# Editing an antibody Fv against Protein C10

The target was Protein C10 from Microgastrinae: MASVTTFNADTAKAALNDVLLALNAPENVQKLSEAKESSGNEMMKMMQFIFPIVTQIQMDVIKKYGFSEGREGTIQFAQFIRTLEREDPEIARLHNQVRSYFLPSVASSPSAEASL

The starting Fv, numbered sequentially along each chain, was: VH: EVQLVQSGGGLVKPGGSLRLSCAASGITLSKYFMSWVRQAPGKGLEWVSVILLDGTTSYADSVKGRFTISRDNSKNTLYLQMNSLRAEDTAVYYCARHPDTDHPSLALDYWGQGTLVTVSS VL: DIQMTQSPSSLSASVGDRVTITCRASQSIIDVVNWYQQKPGKAPKLLIYATSNLQSGVPSRFSGSGSETEFTLTISSLHPDDFATYYCQQFDVFFWLTFGQGTKVEIK

Computed backbone of the complex, before any changes:
Amino acid sequence: MASVTTFNADTAKAALNDVLLALNAPENVQKLSEAKESSGNEMMKMMQFIFPIVTQIQMDVIKKYGFSEGREGTIQFAQFIRTLEREDPEIARLHNQVRSYFLPSVASSPSAEASL
Amino acid sequence: EVQLVQSGGGLVKPGGSLRLSCAASGITLSKYFMSWVRQAPGKGLEWVSVILLDGTTSYADSVKGRFTISRDNSKNTLYLQMNSLRAEDTAVYYCARHPDTDHPSLALDYWGQGTLVTVSS
Amino acid sequence: DIQMTQSPSSLSASVGDRVTITCRASQSIIDVVNWYQQKPGKAPKLLIYATSNLQSGVPSRFSGSGSETEFTLTISSLHPDDFATYYCQQFDVFFWLTFGQGTKVEIK
Repeated sequence: MASVTTFNADTAKAALNDVLLALNAPENVQKLSEAKESSGNEMMKMMQFIFPIVTQIQMDVIKKYGFSEGREGTIQFAQFIRTLEREDPEIARLHNQVRSYFLPSVASSPSAEASL
Repeated sequence: EVQLVQSGGGLVKPGGSLRLSCAASGITLSKYFMSWVRQAPGKGLEWVSVILLDGTTSYADSVKGRFTISRDNSKNTLYLQMNSLRAEDTAVYYCARHPDTDHPSLALDYWGQGTLVTVSS
Repeated sequence: DIQMTQSPSSLSASVGDRVTITCRASQSIIDVVNWYQQKPGKAPKLLIYATSNLQSGVPSRFSGSGSETEFTLTISSLHPDDFATYYCQQFDVFFWLTFGQGTKVEIK
């Protein structure tokens, strides 16, 4: 088992891929589809119904990498990923894919425009 | 025309209680996330609490366990019940709406006029 | 808790000057900030939402930009009406909201 003190570019890629695999697992695809149907195109409903599901899936995965459950571990994970993605385009690509599950408009622009 | 009209403030001794009210017109409160934000005299803005569409709530650590946000849909009114008040709770309290936009920013577009709460011996 | 830092804490500028206020936010999945103007004795007023979107009725001399943890509010040509305190604000997926400590703009 990895711990937070050994979190590096290799484990970051593994963690992000594991999050993506979990998001695409049949049970989670069904949960997310039901949440999307309940939300329609209403941003408030998407935030209320979709965010908690995606957040919980991410938390369940990253705890295997030594991050605590809840807000503290989620913030720490984001901080590590943001630091590592600046030097590793593959981490940035994977991270953007994960962010698109939360909301497409949030994930779509900052990395691409930073190269200018 | 959207209006958020606040009431219920005043002077209270430490350990006391107050309930703030925020009556809405021009919008249906239950369709929006709603927040309370406070501002101590001469200080900045501090978020206090939010209530979501399904009634789920969240609180700043400084008020957790002492304050309760609630909504009465039949009166289109938001409340903040404040218990075990302390001197550091002295502030102007604002209710404010989170608009439904195509961005997840959770901005606050309509604000009540503010209600002063003073906690003093 | 997550804490936002604004700089400068205060500034003085002349009418017509370009003013830039910066805000350092915490990392989050939702990397945007909102900006508010507050005049003495009044409730805050939303200026810019989601980093760069101008709220209806706000003059076009206000603009916002930034990404990740660094965000700016710019007033391209300062007007006398722009004397106020400015706040940035962020939230994360746990519905946790925070404000910057504020930047007071004084017009000379």

All structures and binding outcomes here were computed rather than measured, with each verdict drawn from scoring a predicted interface.

1. The first step changed T to S at VH position 101, and the modelled interaction got weaker. In CDR-H3, T101 had only grazed target M43, whereas S101 made a backbone-to-backbone hydrogen bond with it. The pose also shifted: VH D61 gained a salt bridge to target R71, but VH K64 came near that same positive charge, and VH F33 lost its packing against target Q48. The rearrangement may have cost more than the new bonds returned. The starting design remained the running best.

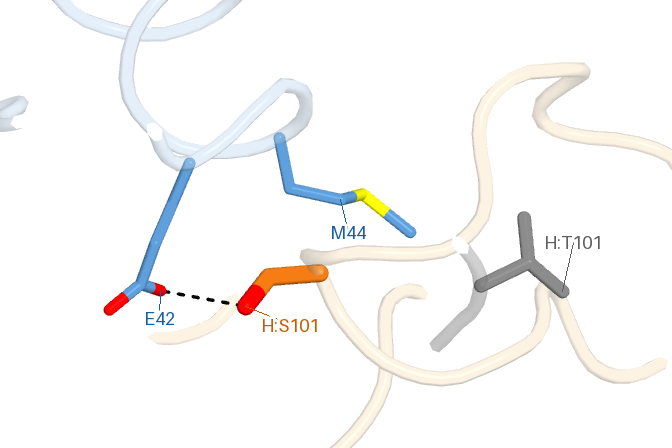
T to S at VH 101 is shown near target E42 and M44, with the old binder laid onto the new pose, the old side chain gray, the new one orange and target residues blue. Dashes in these pictures mark polar contacts in a single prediction; the description keeps to bonds found in a majority of the models.

2. Changing H to I at VH position 103 gave a design inferior by the score. This CDR-H3 histidine had lightly touched target M43. The variant could not be placed reliably, so the contacts did not explain the loss.

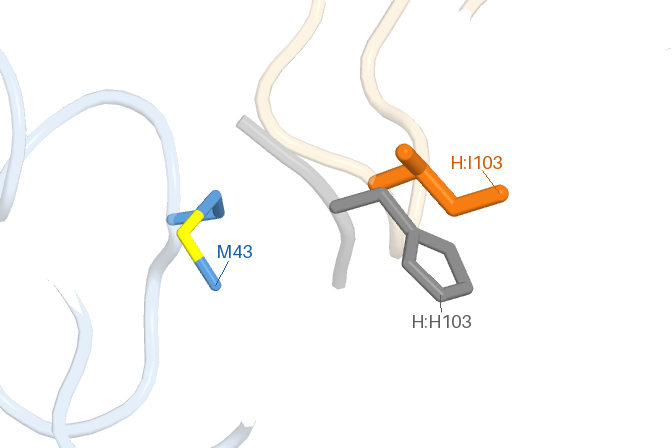
H to I at VH 103 is shown beside target M43.

3. Four VL edits came together: S to E at position 28, I to N at 30, D to W at 31 and F to D at 94. The modelled interaction got far weaker. VL S28 had merely brushed target R82, but VL I30 had rested against target F51, and VL D31 had formed salt bridges with target R82 and R99. VL F94 had nestled among target T55, M59, G70, R71 and T74. No dependable pose emerged. Removing hydrophobic packing and charge pairing was a plausible cause, though no single edit could be blamed.

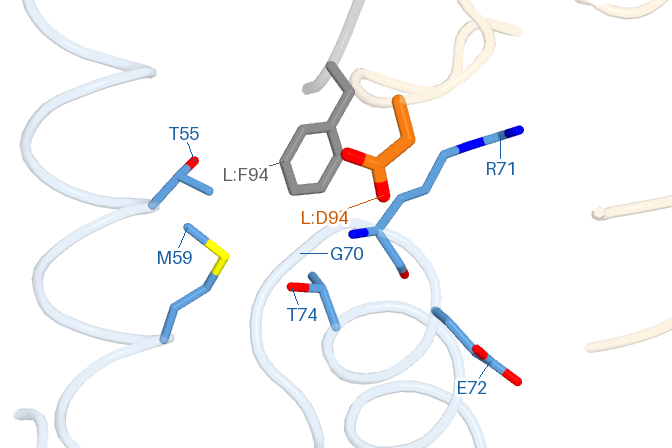
F to D at VL 94 is overlaid on the earlier pose, among target T55, M59, G70, R71, E72 and T74.

4. With P to K at VH position 99, the modelled interaction weakened. The proline had made only marginal contact with target M44, and the variant's placement was uncertain. Proline restricts the backbone, so its removal may have altered CDR-H3 in a way the unchanged neighbours did not accommodate.

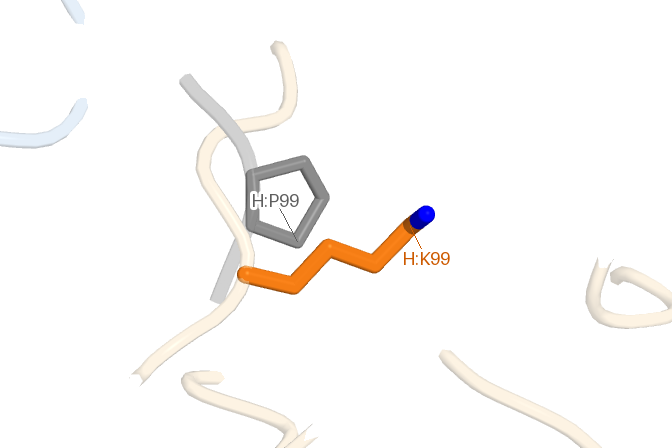
P to K at VH 99 is shown with no target residue close enough to draw.

5. This step combined L to Y at VH position 53, D to Y at VH 100, L to I at VH 106 and D to S at VL 92. The result was far inferior by the score. VH L53 had lain against target M44 and K45, VH D100 against target M44, and VH L106 against target M47, while VL D92 had paired with target R71. Serine cannot supply that salt bridge, and the tyrosines may have crowded target M44, but there was no trustworthy pose to check.

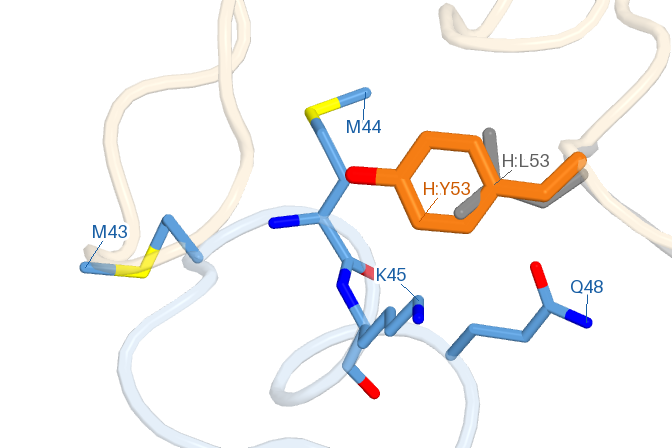
L to Y at VH 53 is overlaid on the earlier pose, near target M43, M44, K45 and Q48.

6. An edit of Y to K at VH position 32 weakened the modelled interaction. The CDR-H1 tyrosine had scarcely reached target M44, and the variant had no reliable pose, leaving the cause unclear.

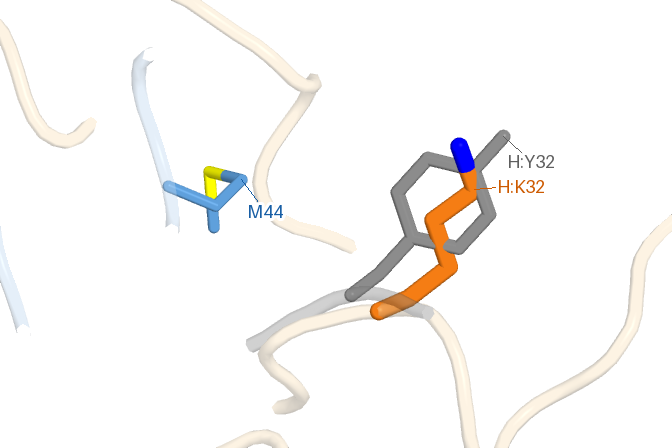
Y to K at VH 32 is overlaid on the earlier pose, beside target M44.

7. The next edits were all in VH: F to Y at position 33, L to F at 53, D to V at 54 and D to G at 100. The modelled interaction became much weaker. Together, the original residues had covered target M44, K45, M47 and Q48, with VH D54 hydrogen bonding to the glutamine. The variant could not be positioned with confidence. Reshaping so many contacts along one helix may have spoiled the fit.

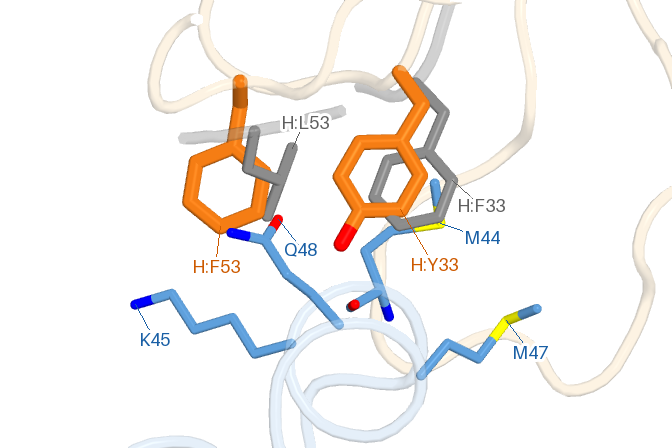
F to Y at VH 33 and L to F at VH 53 are overlaid on the earlier pose, with target M44, K45, M47 and Q48.

8. On its own, P to L at VH position 104 proved far inferior by the score. The proline had sat against target M43, M47 and L103, and no convincing pose was found without it. Leucine is also hydrophobic, which suggested that proline's compact ring or its hold on CDR-H3 mattered. The starting design was still the running best.

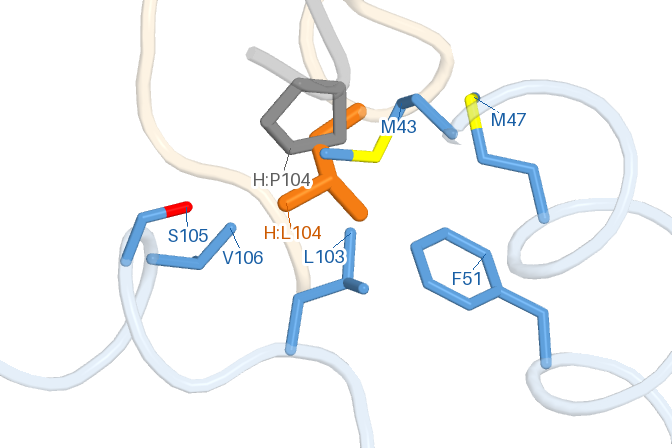
P to L at VH 104 is overlaid on the earlier pose, among target M43, M47, F51, L103, S105 and V106.

9. Four VH edits were combined: S to H at position 58, P to K at 99, T to S at 101 and H to I at 103. The modelled interaction got far stronger, and all four were carried forward in the new running best. Before and after, VH 58 in CDR-H2 had no steady target contact, VH 99 grazed target M44, and VH 101 and 103 grazed target M43. Some contacts even disappeared, including VH F33 with target M47 and a hydrogen bond from VH D54 to target Q48, so the contacts did not explain the gain. Each CDR-H3 edit had been unfavorable alone. They may have reshaped the loop jointly, or VH H58, never tested separately, may have contributed.

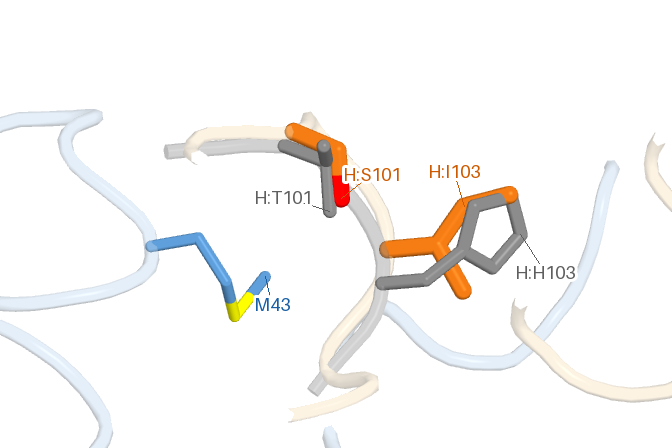
H to I at VH 103 and T to S at VH 101 are shown beside target M43.

10. This step made F to Y at VH position 33, D to H at VH 54, V to Y at VL 93 and W to Q at VL 96. It was about level with the running best by the score and was not kept. VH Y33 retained its packing and added hydrogen bonds to the backbone of target M44 and Q48, but VH H54 lost hold of target Q48. VL Y93 reached target T55 as well as F51 and F102, and VL Q96 stayed against target R71. Gains and losses may have cancelled.

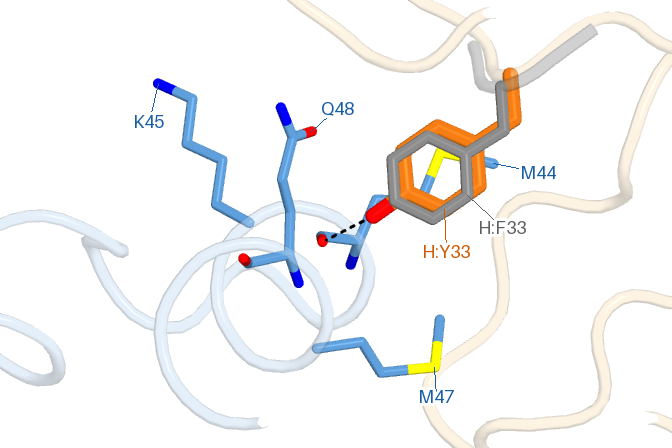
F to Y at VH 33 is shown with target M44, K45, M47 and Q48.

11. The edits K to R at VH position 99, S to T at VH 101, I to H at VH 103 and V to T at VL 93 made the modelled interaction far weaker. The VH residues had touched the target only lightly, while VL V93 had packed against target F51 and F102. The new pose was unreliable. Partly undoing the step 9 combination could have been responsible, as could placing a hydroxyl against two aromatic rings.

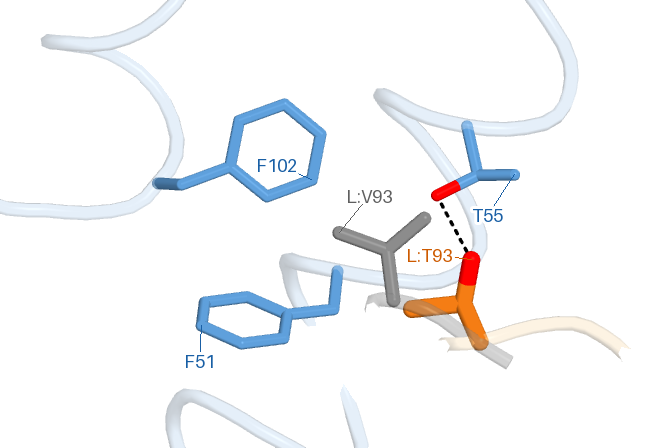
V to T at VL 93 is shown with target F51, T55 and F102.

12. Changing F to K at VH position 33 left the design far inferior by the score. The CDR-H1 ring had leaned on target M44 and Q48, and the lysine variant could not be placed with any certainty. A flexible, charged chain was probably a poor substitute for that flat packing surface.

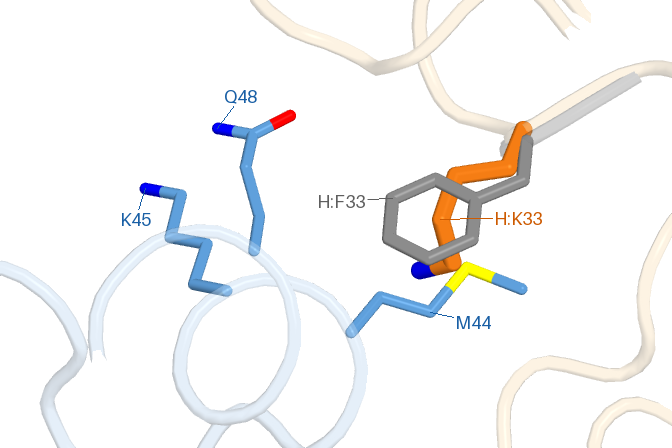
F to K at VH 33 is overlaid on the earlier pose, near target M44, K45 and Q48.

13. After Y to H at VH position 32, the modelled interaction was essentially unchanged, and the running best stood. The faint contact with target M44 disappeared, so it probably contributed little. Since lysine had been unfavorable here in the starting design, a ring may help support the loop itself.

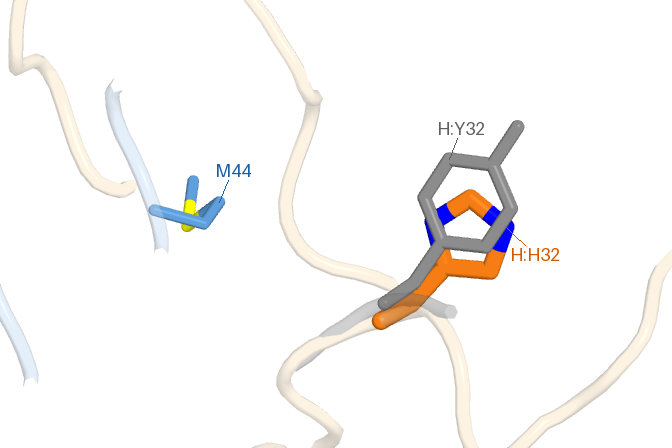
Y to H at VH 32 is shown beside target M44.

14. This step joined L to N at VH position 53, D to A at VH 102, S to G at VL 28 and I to L at VL 29. The variant was far inferior by the score. In a shifted pose, VH N53 lost leucine's packing against target M44 and K45, and VH A102 lost a light touch on target M43. VL G28 still hydrogen bonded to target R82, while VL L29 traded packing against target F102 for backbone hydrogen bonds to target R82, E85 and R99. The salt bridge from VL D31 to target R82 broke. The added hydrogen bonds apparently could not offset these losses.

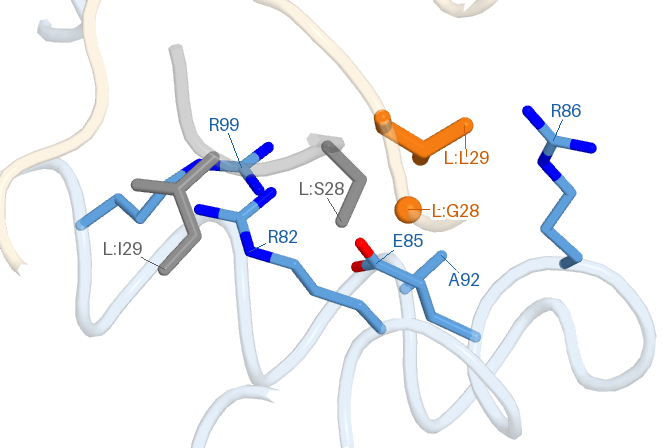
I to L at VL 29 and S to G at VL 28 are shown with target R82, E85, R86, A92 and R99, with the old binder laid onto the new pose.

15. With L to K at VH position 53, the modelled interaction got much weaker. The CDR-H2 leucine had packed against target M44 and K45 and made a backbone hydrogen bond to target Q48. Lysine only skimmed these residues and target E42. This isolated edit suggested that close hydrophobic packing mattered here.

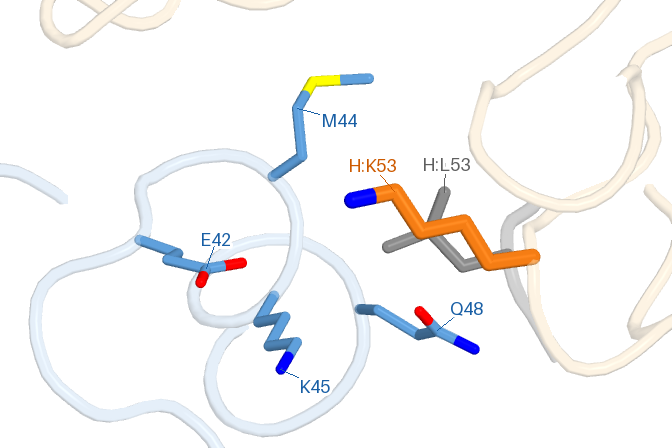
L to K at VH 53 is shown with target E42, M44, K45 and Q48.

16. An edit of W to I at VL position 96 was superior by the score and gave the new running best. Both side chains packed against target R71, so the contacts offered no clear reason. The smaller isoleucine may have fitted more easily within CDR-L3.

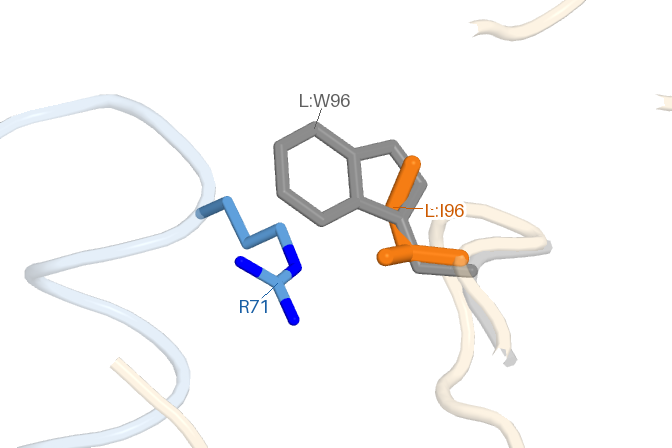
W to I at VL 96 is shown beside target R71.

The best design overall carried VH H58, K99, S101 and I103 with VL I96, and its modelled interaction was far stronger than at the start: VH: EVQLVQSGGGLVKPGGSLRLSCAASGITLSKYFMSWVRQAPGKGLEWVSVILLDGTTHYADSVKGRFTISRDNSKNTLYLQMNSLRAEDTAVYYCARHKDSDIPSLALDYWGQGTLVTVSS VL: DIQMTQSPSSLSASVGDRVTITCRASQSIIDVVNWYQQKPGKAPKLLIYATSNLQSGVPSRFSGSGSETEFTLTISSLHPDDFATYYCQQFDVFFILTFGQGTKVEIK

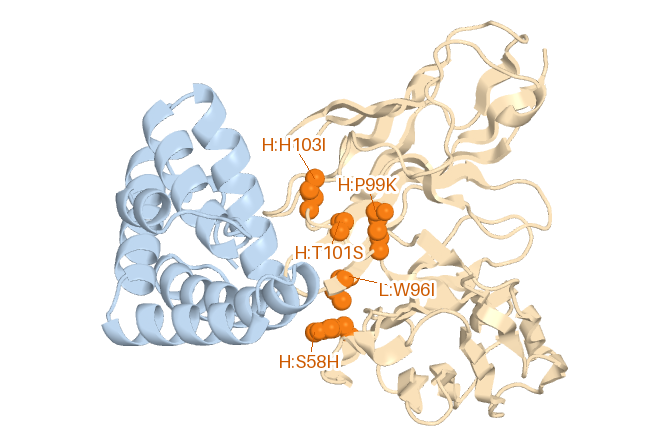
The final complex is shown with the target pale blue, the binder pale orange and the side chains that differ from the start as orange spheres.

The predictions favored close hydrophobic packing around target M43, M44 and M47, supplied by an aromatic ring at VH 33, leucines at VH 53 and 106, and proline at VH 104. The backbone at VH 53 and 54 held target Q48. In VL, nonpolar I29, I30, V93 and F95 covered the patch around target F51 and F102, and F94 lay against target T55 and M59. Acidic VL D31, E68 and D92 met the target's arginines, although these VL contacts were never tested singly. Isoleucine was preferred to tryptophan at VL 96.

The predictions disfavored lysine at VH 32, 33 or 53, leucine at VH 104, and combinations that stripped VL of hydrophobic or acidic contacts. They favored keeping VH H58, K99, S101 and I103 as a set, since the three CDR-H3 edits each weakened the modelled interaction when made alone.